# Mutating a minibinder against a host attachment protein

The target is the host attachment protein from Gammaproteobacteria.

Target sequence: MSNQWIVVSDAARARLFSRDAEHKLTLVDTLKHNESEAHEGDLRTGGKGEIHDSGGSGQHQADPQTTTSEKHADIFAKQVTDRLKSGLNDDAFKELVIVADPSFLGRLRDHMDNPLRDTVRKTLDKNWAQHDQQQIEKQLDNQL

Starting binder, the first template: PPPPPPNLSEAERRERRREDREFAEDMIAEGALRSEETRRDFIAFIRRWGFDDLAEEILRRLAQ

Computed backbone of the complex, before any changes:
């Protein structure tokens, strides 16, 4: 009955729901990416100093932003899978449905161990992370 | 029913409460808590963690 969890996630946040026999969702947990990791490198660029701040030279070239974004997605995927593993160890679900875009789905699978992977009944390649809960309920009725 | 929350240290509980508040602010900004069903479920979730004061704070913000 309450043996199925639905994960609706993107690289920034996740909602974990239990789904009952009447297909109603109840929020079990929320996760949000820990932005502490995003700030960590900033403190120490060896830059000493003092500087002259401001204005300086407007350094641009925002390439590191893309690489940083990928690293944060991996960190968050591990956070999500660790939470799912905890739920599995507590026998909170027997079946798992994961809703996320293909890139994040791949990251989630890369961090799962085999027992957790074996619970995944279905994956839905959809970006529903910001959809209202009622929309998700209705759309799951069509997909499950 | 949902499983009970895990046992957390005081520091872990404070961090959890802060994260829940940040998540709630995102939902408010998106208009998600205008939905009565979503609001009831989210408030119940917050209260299951024992954060009744946070739940009341969220409800006061929505009443503005």
């Amino acid at each position: 009955m309450s043996n199925q969890w639905i994960v609706v996630s993107d690289a920034a946040r996740a909602r974990l729901f239990s789904r009952d026999a009447e297909h109603k969702l109840t929020l079990v947990d929320t996760l949000k990416h820990n932005e502490s990791e995003a700030h960590e490198g900033d403190l120490r660029t060896g830059g000493k100093g003092e500087i002259h701040d401001s204005g300086g030279s407007g350094q641009h070239q925002a390439d590191p932003q893309t690489t940083t974004s990928e690293k944060h997605a991996d960190i968050f995927a591990k956070q999500v899978t660790d939470r799912l593993k905890s739920g599995l160890n507590d026998d909170a679900f027997k079946e798992l449905v994961i809703v996320a875009d293909p890139s994040f789905l791949g990251r989630l699978r890369d961090h799962m161990d085999n027992p957790l992977r074996d619970t995944v009944r279905k994956t839905l390649d959809k970006n529903w992370a910001q959809h209202d809960q009622q929309q998700i309920e209705k759309q799951l009725d069509n997909q499950l | 029913p949902p499983p009970p929350p895990p046992n957390l240290s005081e520091a872990e509980r404070r961090e959890r409460r802060r994260e829940d508040r940040e998540f709630a602010e995102d939902m408010i900004a998106e208009g998600a808590l205008r939905s009565e069903e979503t609001r009831r479920d989210f408030i119940a979730f917050i209260r299951r963690w024992g954060f009744d004061d946070l739940a009341e704070e969220i409800l006061r913000r929505l009443a503005q």

All structures here are computed models, and the binding outcomes are predictions drawn from them rather than measurements.

## Helix 2 and the loop leading into it

Round 1. Binder Glu37, in helix 2, forms a salt bridge with target Lys24, hydrogen-bonds to Gln134 and lies near the like-charged Glu137. What does Glu37→Asp do?

Result: The design ranks worse, and the template stays. No reliable binding pose emerges. Aspartate keeps the charge but may be too short to reach the same partners.

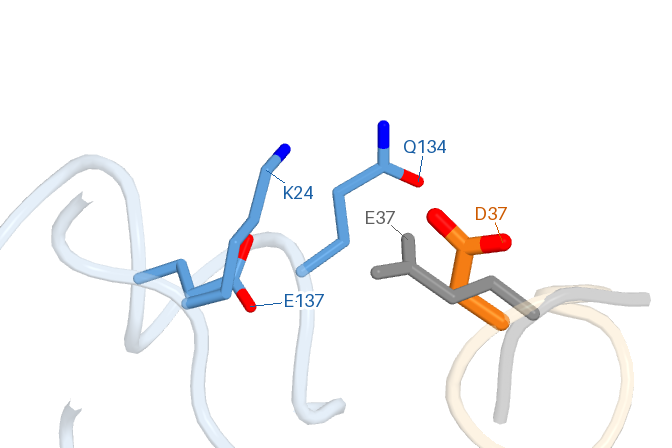
Glu37→Asp, with the old side chain in gray, the new in orange, and target Lys24, Gln134 and Glu137 in blue. Only one of the repeated predictions is pictured each time, with dashes for its possible hydrogen bonds; the description keeps to bonds found in a majority of the models.

Round 2. Besides Glu37's contacts, binder loop residue Ala32 grazes target Asp132, while helix 2's Asp41 rests on target Thr26 and hydrogen-bonds to Gln133 and the Leu27 backbone. How do Ala32→Gln, Glu37→Tyr and Asp41→Ser fare together?

Result: Predicted binding is greatly improved, and all three enter the template. Gln32 hydrogen-bonds to target Arg15 and the Gln130 backbone and lies against Asp132. Tyr37 spreads over target Gln133, Gln134 and Glu137, hydrogen-bonding to the last, while Ser41 keeps the Gln133 bond. Better loop contact and less charge repulsion may both help, but no single mutation can be credited.

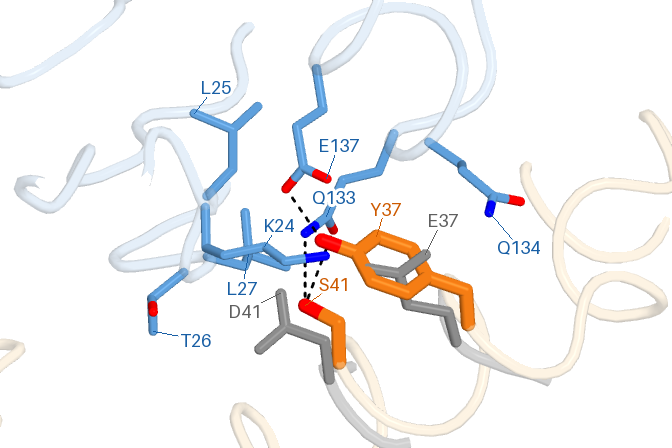
Glu37→Tyr and Asp41→Ser among target residues including Lys24, Gln133, Gln134 and Glu137.

## The helices along the target's strand

Round 3. Binder Glu19, in helix 1, has no lasting contact with the target. What follows from Glu19→Asn?

Result: This variant ranks higher and becomes the template. Asn19 brushes target Thr30 and Lys32, while binder Glu22 gains contact with Lys32 and binder Phe23 with target Ala14. A smaller, neutral side chain may let the helix settle closer.

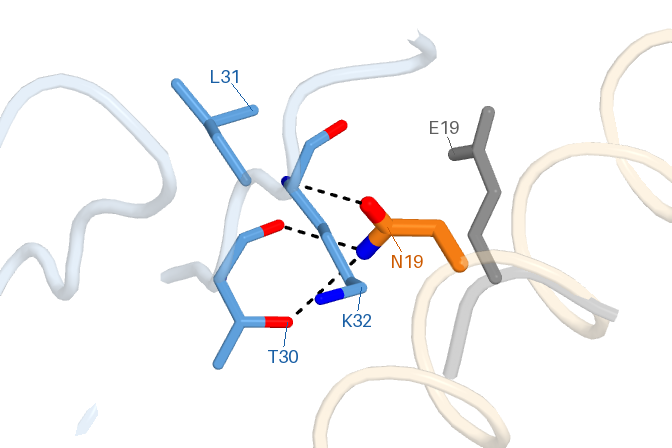
Glu19→Asn beside target Thr30, Leu31 and Lys32.

Round 4. Binder Phe45, in helix 2, lies across the target strand from Leu27 to Thr30. How does Phe45→Lys compare?

Result: The modelled interaction gets much weaker, so Phe45 stays. The binder cannot be placed with confidence. A flexible, charged chain is probably a poor substitute for a broad ring against this strand.

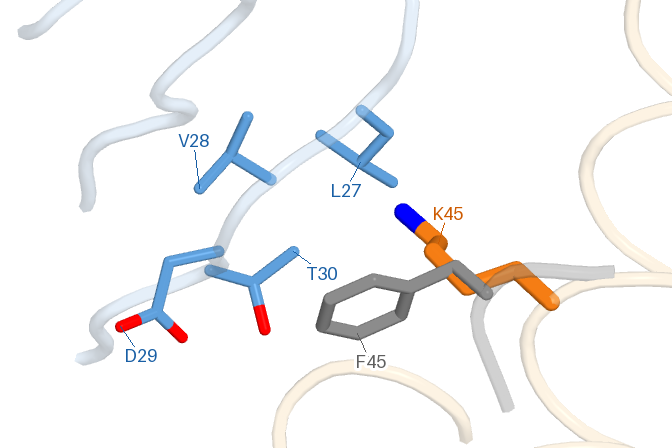
Phe45→Lys overlaid on the template's pose, with target Leu27 through Thr30.

Round 5. In binder helix 1, Arg16 pairs with target Asp29, and Phe23 nestles among target Arg13, Ala14, Arg15, Thr30 and Leu31. Helix 2's Arg48 hydrogen-bonds to the target's Leu27 backbone. What happens with Arg16→Pro, Phe23→Tyr and Arg48→Lys?

Result: The combination ranks far lower and is dropped. It yields no dependable pose. Proline removes a charge and may distort the helix, and tyrosine's hydroxyl may crowd its site, but the three effects cannot be separated.

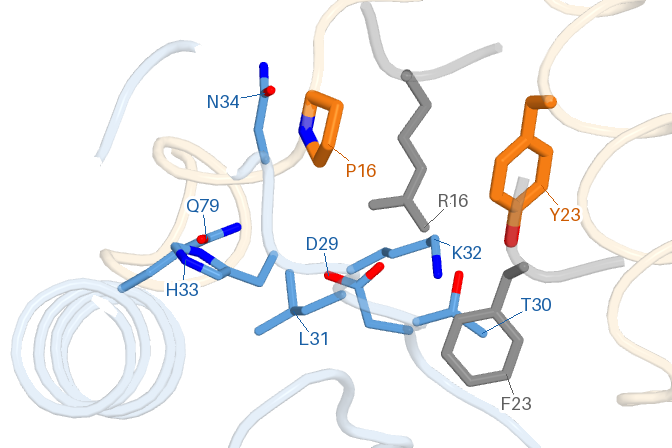
Phe23→Tyr and Arg16→Pro overlaid on the template's pose, with target residues including Asp29, Thr30 and Leu31.

Round 6. Binder Phe45 covers target Leu27 through Thr30. What is the effect of Phe45→Tyr?

Result: Predicted binding is essentially unchanged, and the template keeps Phe45. Tyrosine preserves the packing and adds hydrogen bonds to target Asp29 and Thr30. Elsewhere, binder Gln32 loses contact with target His131, and binder Ser35 its bond to target Gln134. Gains and losses may cancel, or the ring itself may be what counts.

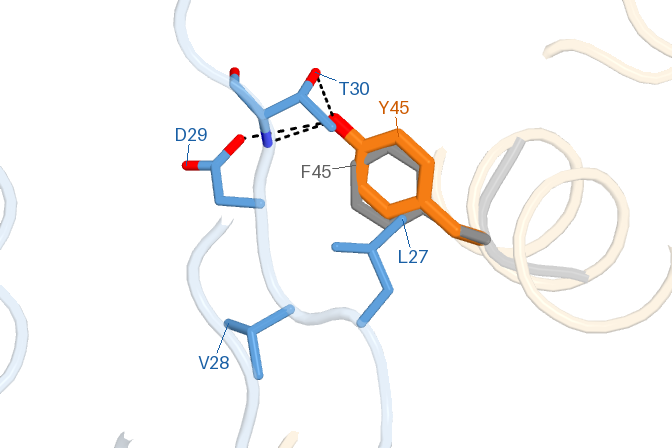
Phe45→Tyr against target Leu27, Val28, Asp29 and Thr30.

## Helix 1 and its surroundings

Round 7. Binder Arg18, in helix 1, only skims target Asn34. Where does Arg18→Lys rank?

Result: It ranks about level with the template and is not adopted. Lys18 makes no persistent contact, though binder Tyr37 now meets target Lys24. This peripheral position seems to accept either positive residue.

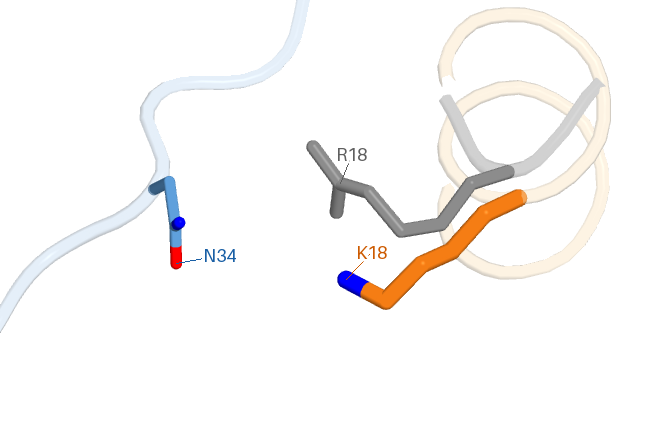
Arg18→Lys near target Asn34.

Round 8. Binder Glu30, in helix 1, forms a salt bridge with target Arg13 and leans on Gln130. What does Glu30→Thr bring?

Result: Predicted binding is sharply reduced, and Glu30 remains. There is no trustworthy pose, but threonine presumably lacks both the charge and the reach to engage Arg13.

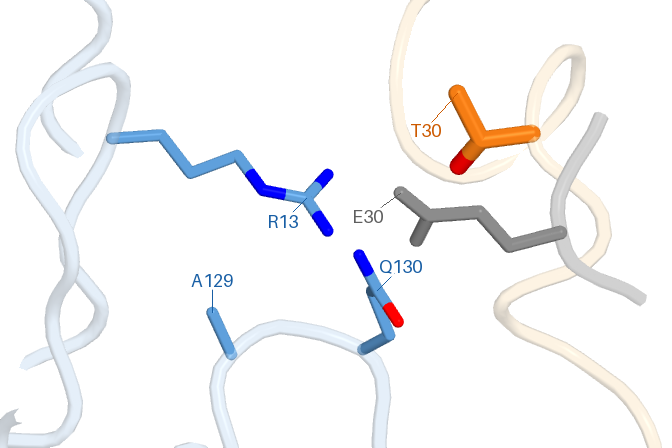
Glu30→Thr overlaid on the template's pose, with target Arg13, Ala129 and Gln130.

Round 9. Binder Glu22, in helix 1, rests against target Lys32. How does the design respond to Glu22→Leu?

Result: It ranks far worse, leaving the template as it is. The binder adopts a different pose in which Leu22 has no stable partner. An acidic side chain near Lys32 may help orient the helix, although the modest original contact does not fully explain so large a drop.

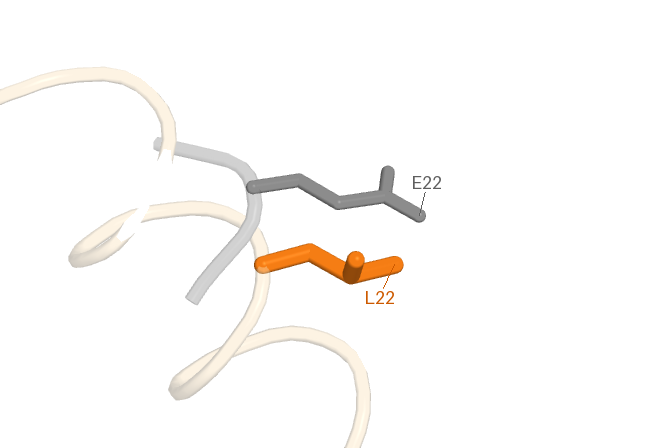
Glu22→Leu with the template overlaid on the variant's pose and no target residue near enough to draw.

Round 10. Binder Phe23 sits between the target's Arg13 to Arg15 stretch and Thr30 and Leu31. What comes of Phe23→Trp?

Result: The mutation is expected to reduce affinity greatly and is discarded. The pose changes, placing Trp23 on target Pro102, Leu105, Gly106 and Arg109. The larger ring probably does not fit the original site.

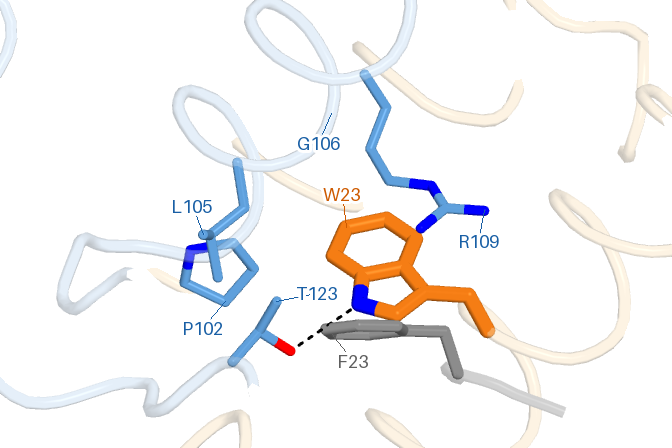
Phe23→Trp with the template overlaid on the variant's pose, near target Pro102, Leu105, Gly106 and Arg109.

Round 11. Binder Glu22 touches target Lys32, while binder Phe23 and Phe45 cover the target strands around Arg13 and Leu27. How do Glu22→Asp, Phe23→Asn and Phe45→Leu perform?

Result: The modelled interaction gets far weaker, and none is kept. Asp22 still meets Lys32, but Asn23 only grazes the target, and Leu45 misses target Val28. Despite some new contacts elsewhere, binder Asp26 also loses its salt bridge to target Arg13. Reduced aromatic packing is a plausible cause, though not an isolated one.

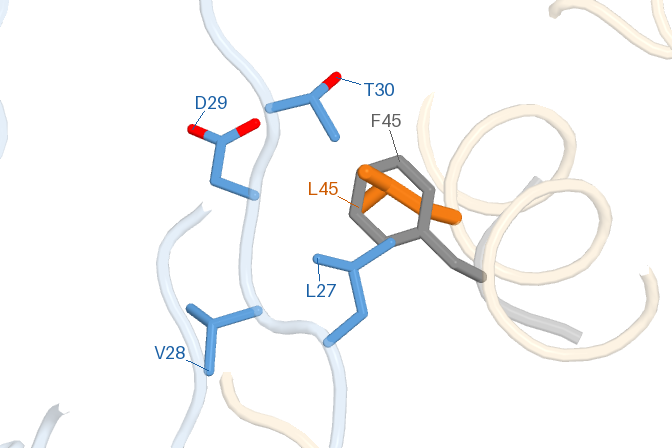
Phe45→Leu beside target Leu27 through Thr30.

Round 12. In helix 1, binder Glu15 and Arg18 lightly touch target Asn34, and binder Glu30 pairs with target Arg13. What do Glu15→Asp, Arg18→His and Glu30→Lys do together?

Result: The variant ranks much lower and is set aside. Its placement is uncertain. Lys30 would probably repel Arg13, in keeping with round 8, but the other mutations may contribute.

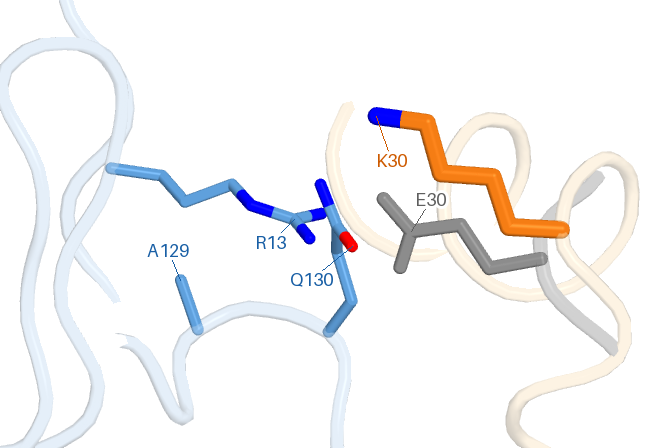
Glu30→Lys overlaid on the template's pose, with target Arg13, Ala129 and Gln130.

Round 13. Binder Glu22 meets target Lys32, binder Gln32 engages target Arg15 and Gln130 through Asp132, and binder Phe45 covers the target's Leu27 strand. What is predicted for Glu22→Ile, Gln32→Glu and Phe45→Gln?

Result: Predicted binding is heavily reduced, so the template stands. No convincing complex forms in the model. The mutations remove an acid, a hydrogen-bond donor and an aromatic ring, respectively, and any of these losses could matter.

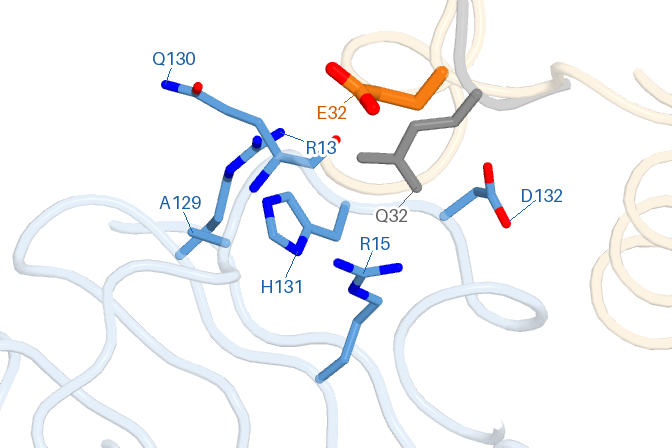
Gln32→Glu overlaid on the template's pose, with target residues including Arg15, Gln130, His131 and Asp132.

Round 14. Binder Asp26, in helix 1, forms salt bridges with target Arg13 and Lys32. How does Asp26→Gln turn out?

Result: It ranks far worse, and Asp26 is retained. Gln26 lies against Arg13 without either salt bridge, and binder Phe23 loses contact with target Leu31. Negative charge appears important for holding helix 1 on this basic patch.

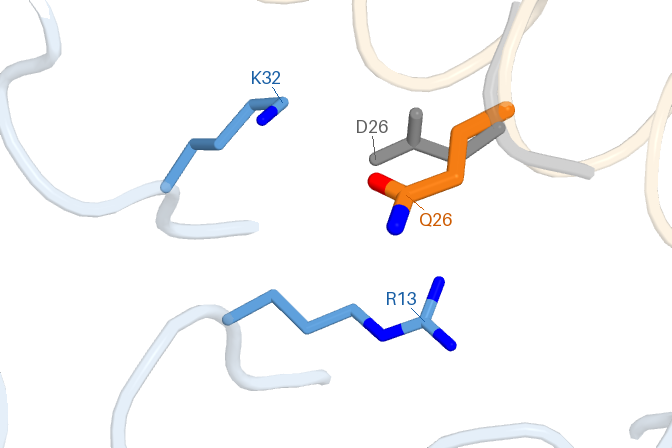
Asp26→Gln with target Arg13 and Lys32.

## The connecting loop and its flanking helices

Round 15. Binder Ser35, in the loop, hydrogen-bonds to target Gln134. What does Ser35→Asn change?

Result: The mutation is expected to enhance affinity and joins the template. Asn35 keeps the hydrogen bond and also presses against target Asp132 and Gln134. The larger amide probably fills more space while still suiting this polar surface.

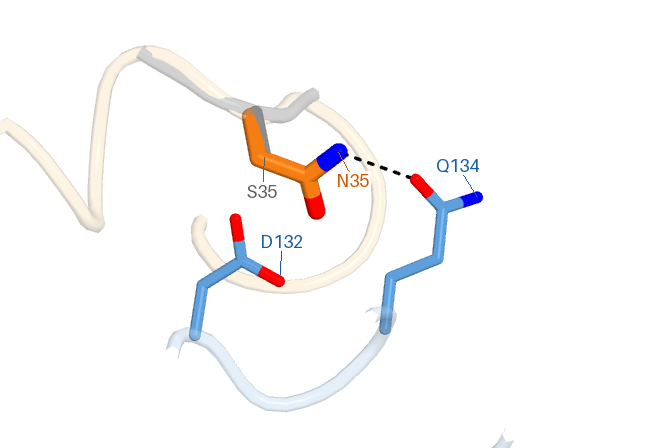
Ser35→Asn next to target Asp132 and Gln134.

Round 16. Binder Glu30 pairs with target Arg13 and contacts Gln130. How does Glu30→Asn fare?

Result: The modelled interaction becomes much weaker, and Glu30 stays. As with threonine, no reliable pose is found, suggesting that a short, neutral polar group cannot replace glutamate's charge and length.

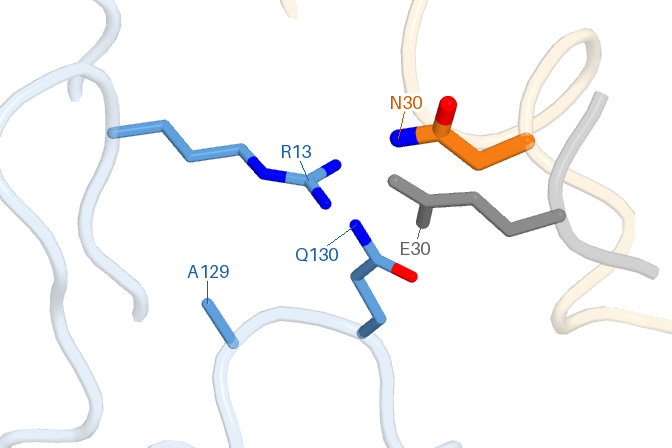
Glu30→Asn overlaid on the template's pose, with target Arg13, Ala129 and Gln130.

Round 17. Binder Asp20, in helix 1, hydrogen-bonds to target Thr30. In binder helix 2, Thr38 fits against target Asp132 and Gln133 and bonds to the Gln133 and Gln134 backbone, while binder Phe45 spans target Leu27 through Thr30. What follows from Asp20→Asn, Thr38→Phe and Phe45→Leu?

Result: This design ranks far lower and is not carried forward. Asn20 only brushes Thr30, Leu45 no longer reaches it, and Phe38 trades the backbone bonds for packing on target Arg15 and Leu27. Binder Gln32 also lets go of target Gln130. Bulk at position 38 may displace the loop, though the mutations' separate effects are unknown.

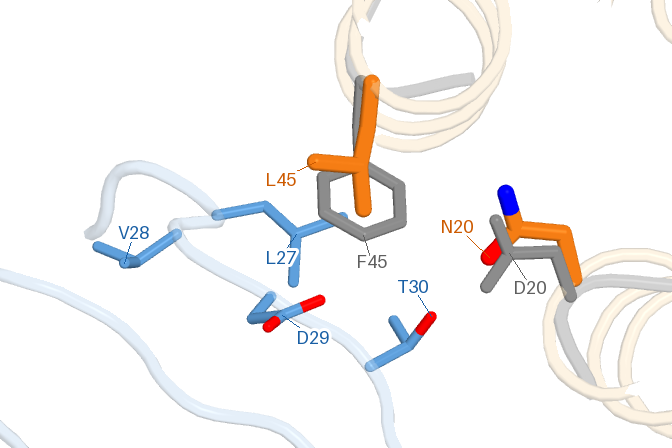
Phe45→Leu and Asp20→Asn with the template overlaid on the variant's pose, beside target Leu27 through Thr30.

## The whole interface

The best design is the template from round 15, carrying Glu19→Asn, Ala32→Gln, Ser35→Asn, Glu37→Tyr and Asp41→Ser. It ranks far better than the starting binder, and its interface is predicted with confidence.

Final sequence: PPPPPPNLSEAERRERRRNDREFAEDMIAEGQLRNEYTRRSFIAFIRRWGFDDLAEEILRRLAQ

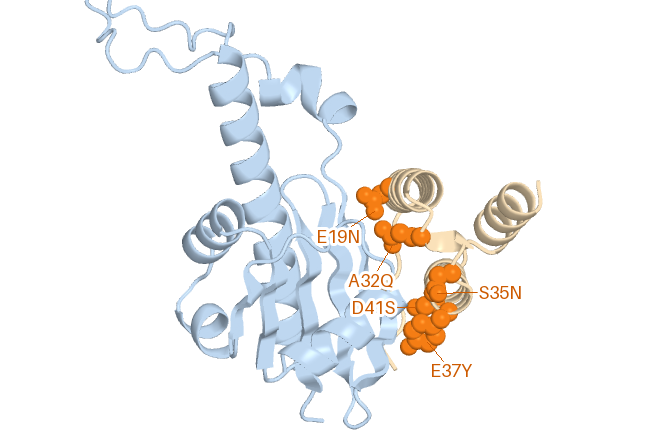
The final complex, with the target pale blue, the binder pale orange and side chains that differ from the start as orange spheres.

The predictions favor aromatic rings on the target's strands: phenylalanine at binder position 23, and phenylalanine or tyrosine at 45. They also favor acidic binder residues facing target Arg13 and Lys32, namely Glu22, Asp26 and Glu30, with a neutral asparagine nearby at 19. Against target Gln130 through Glu137, they prefer uncharged hydrogen-bonding side chains: binder Asn35 and, as a group, Gln32, Tyr37 and Ser41, alongside the original Thr38.

The models disfavor removing those helix 1 acids, enlarging position 23 to tryptophan, placing lysine at 45 or shortening 37 to aspartate. Proline in helix 1, bulk at 38 and other non-aromatic residues at 23 or 45 also look risky, though that evidence comes only from combined mutations.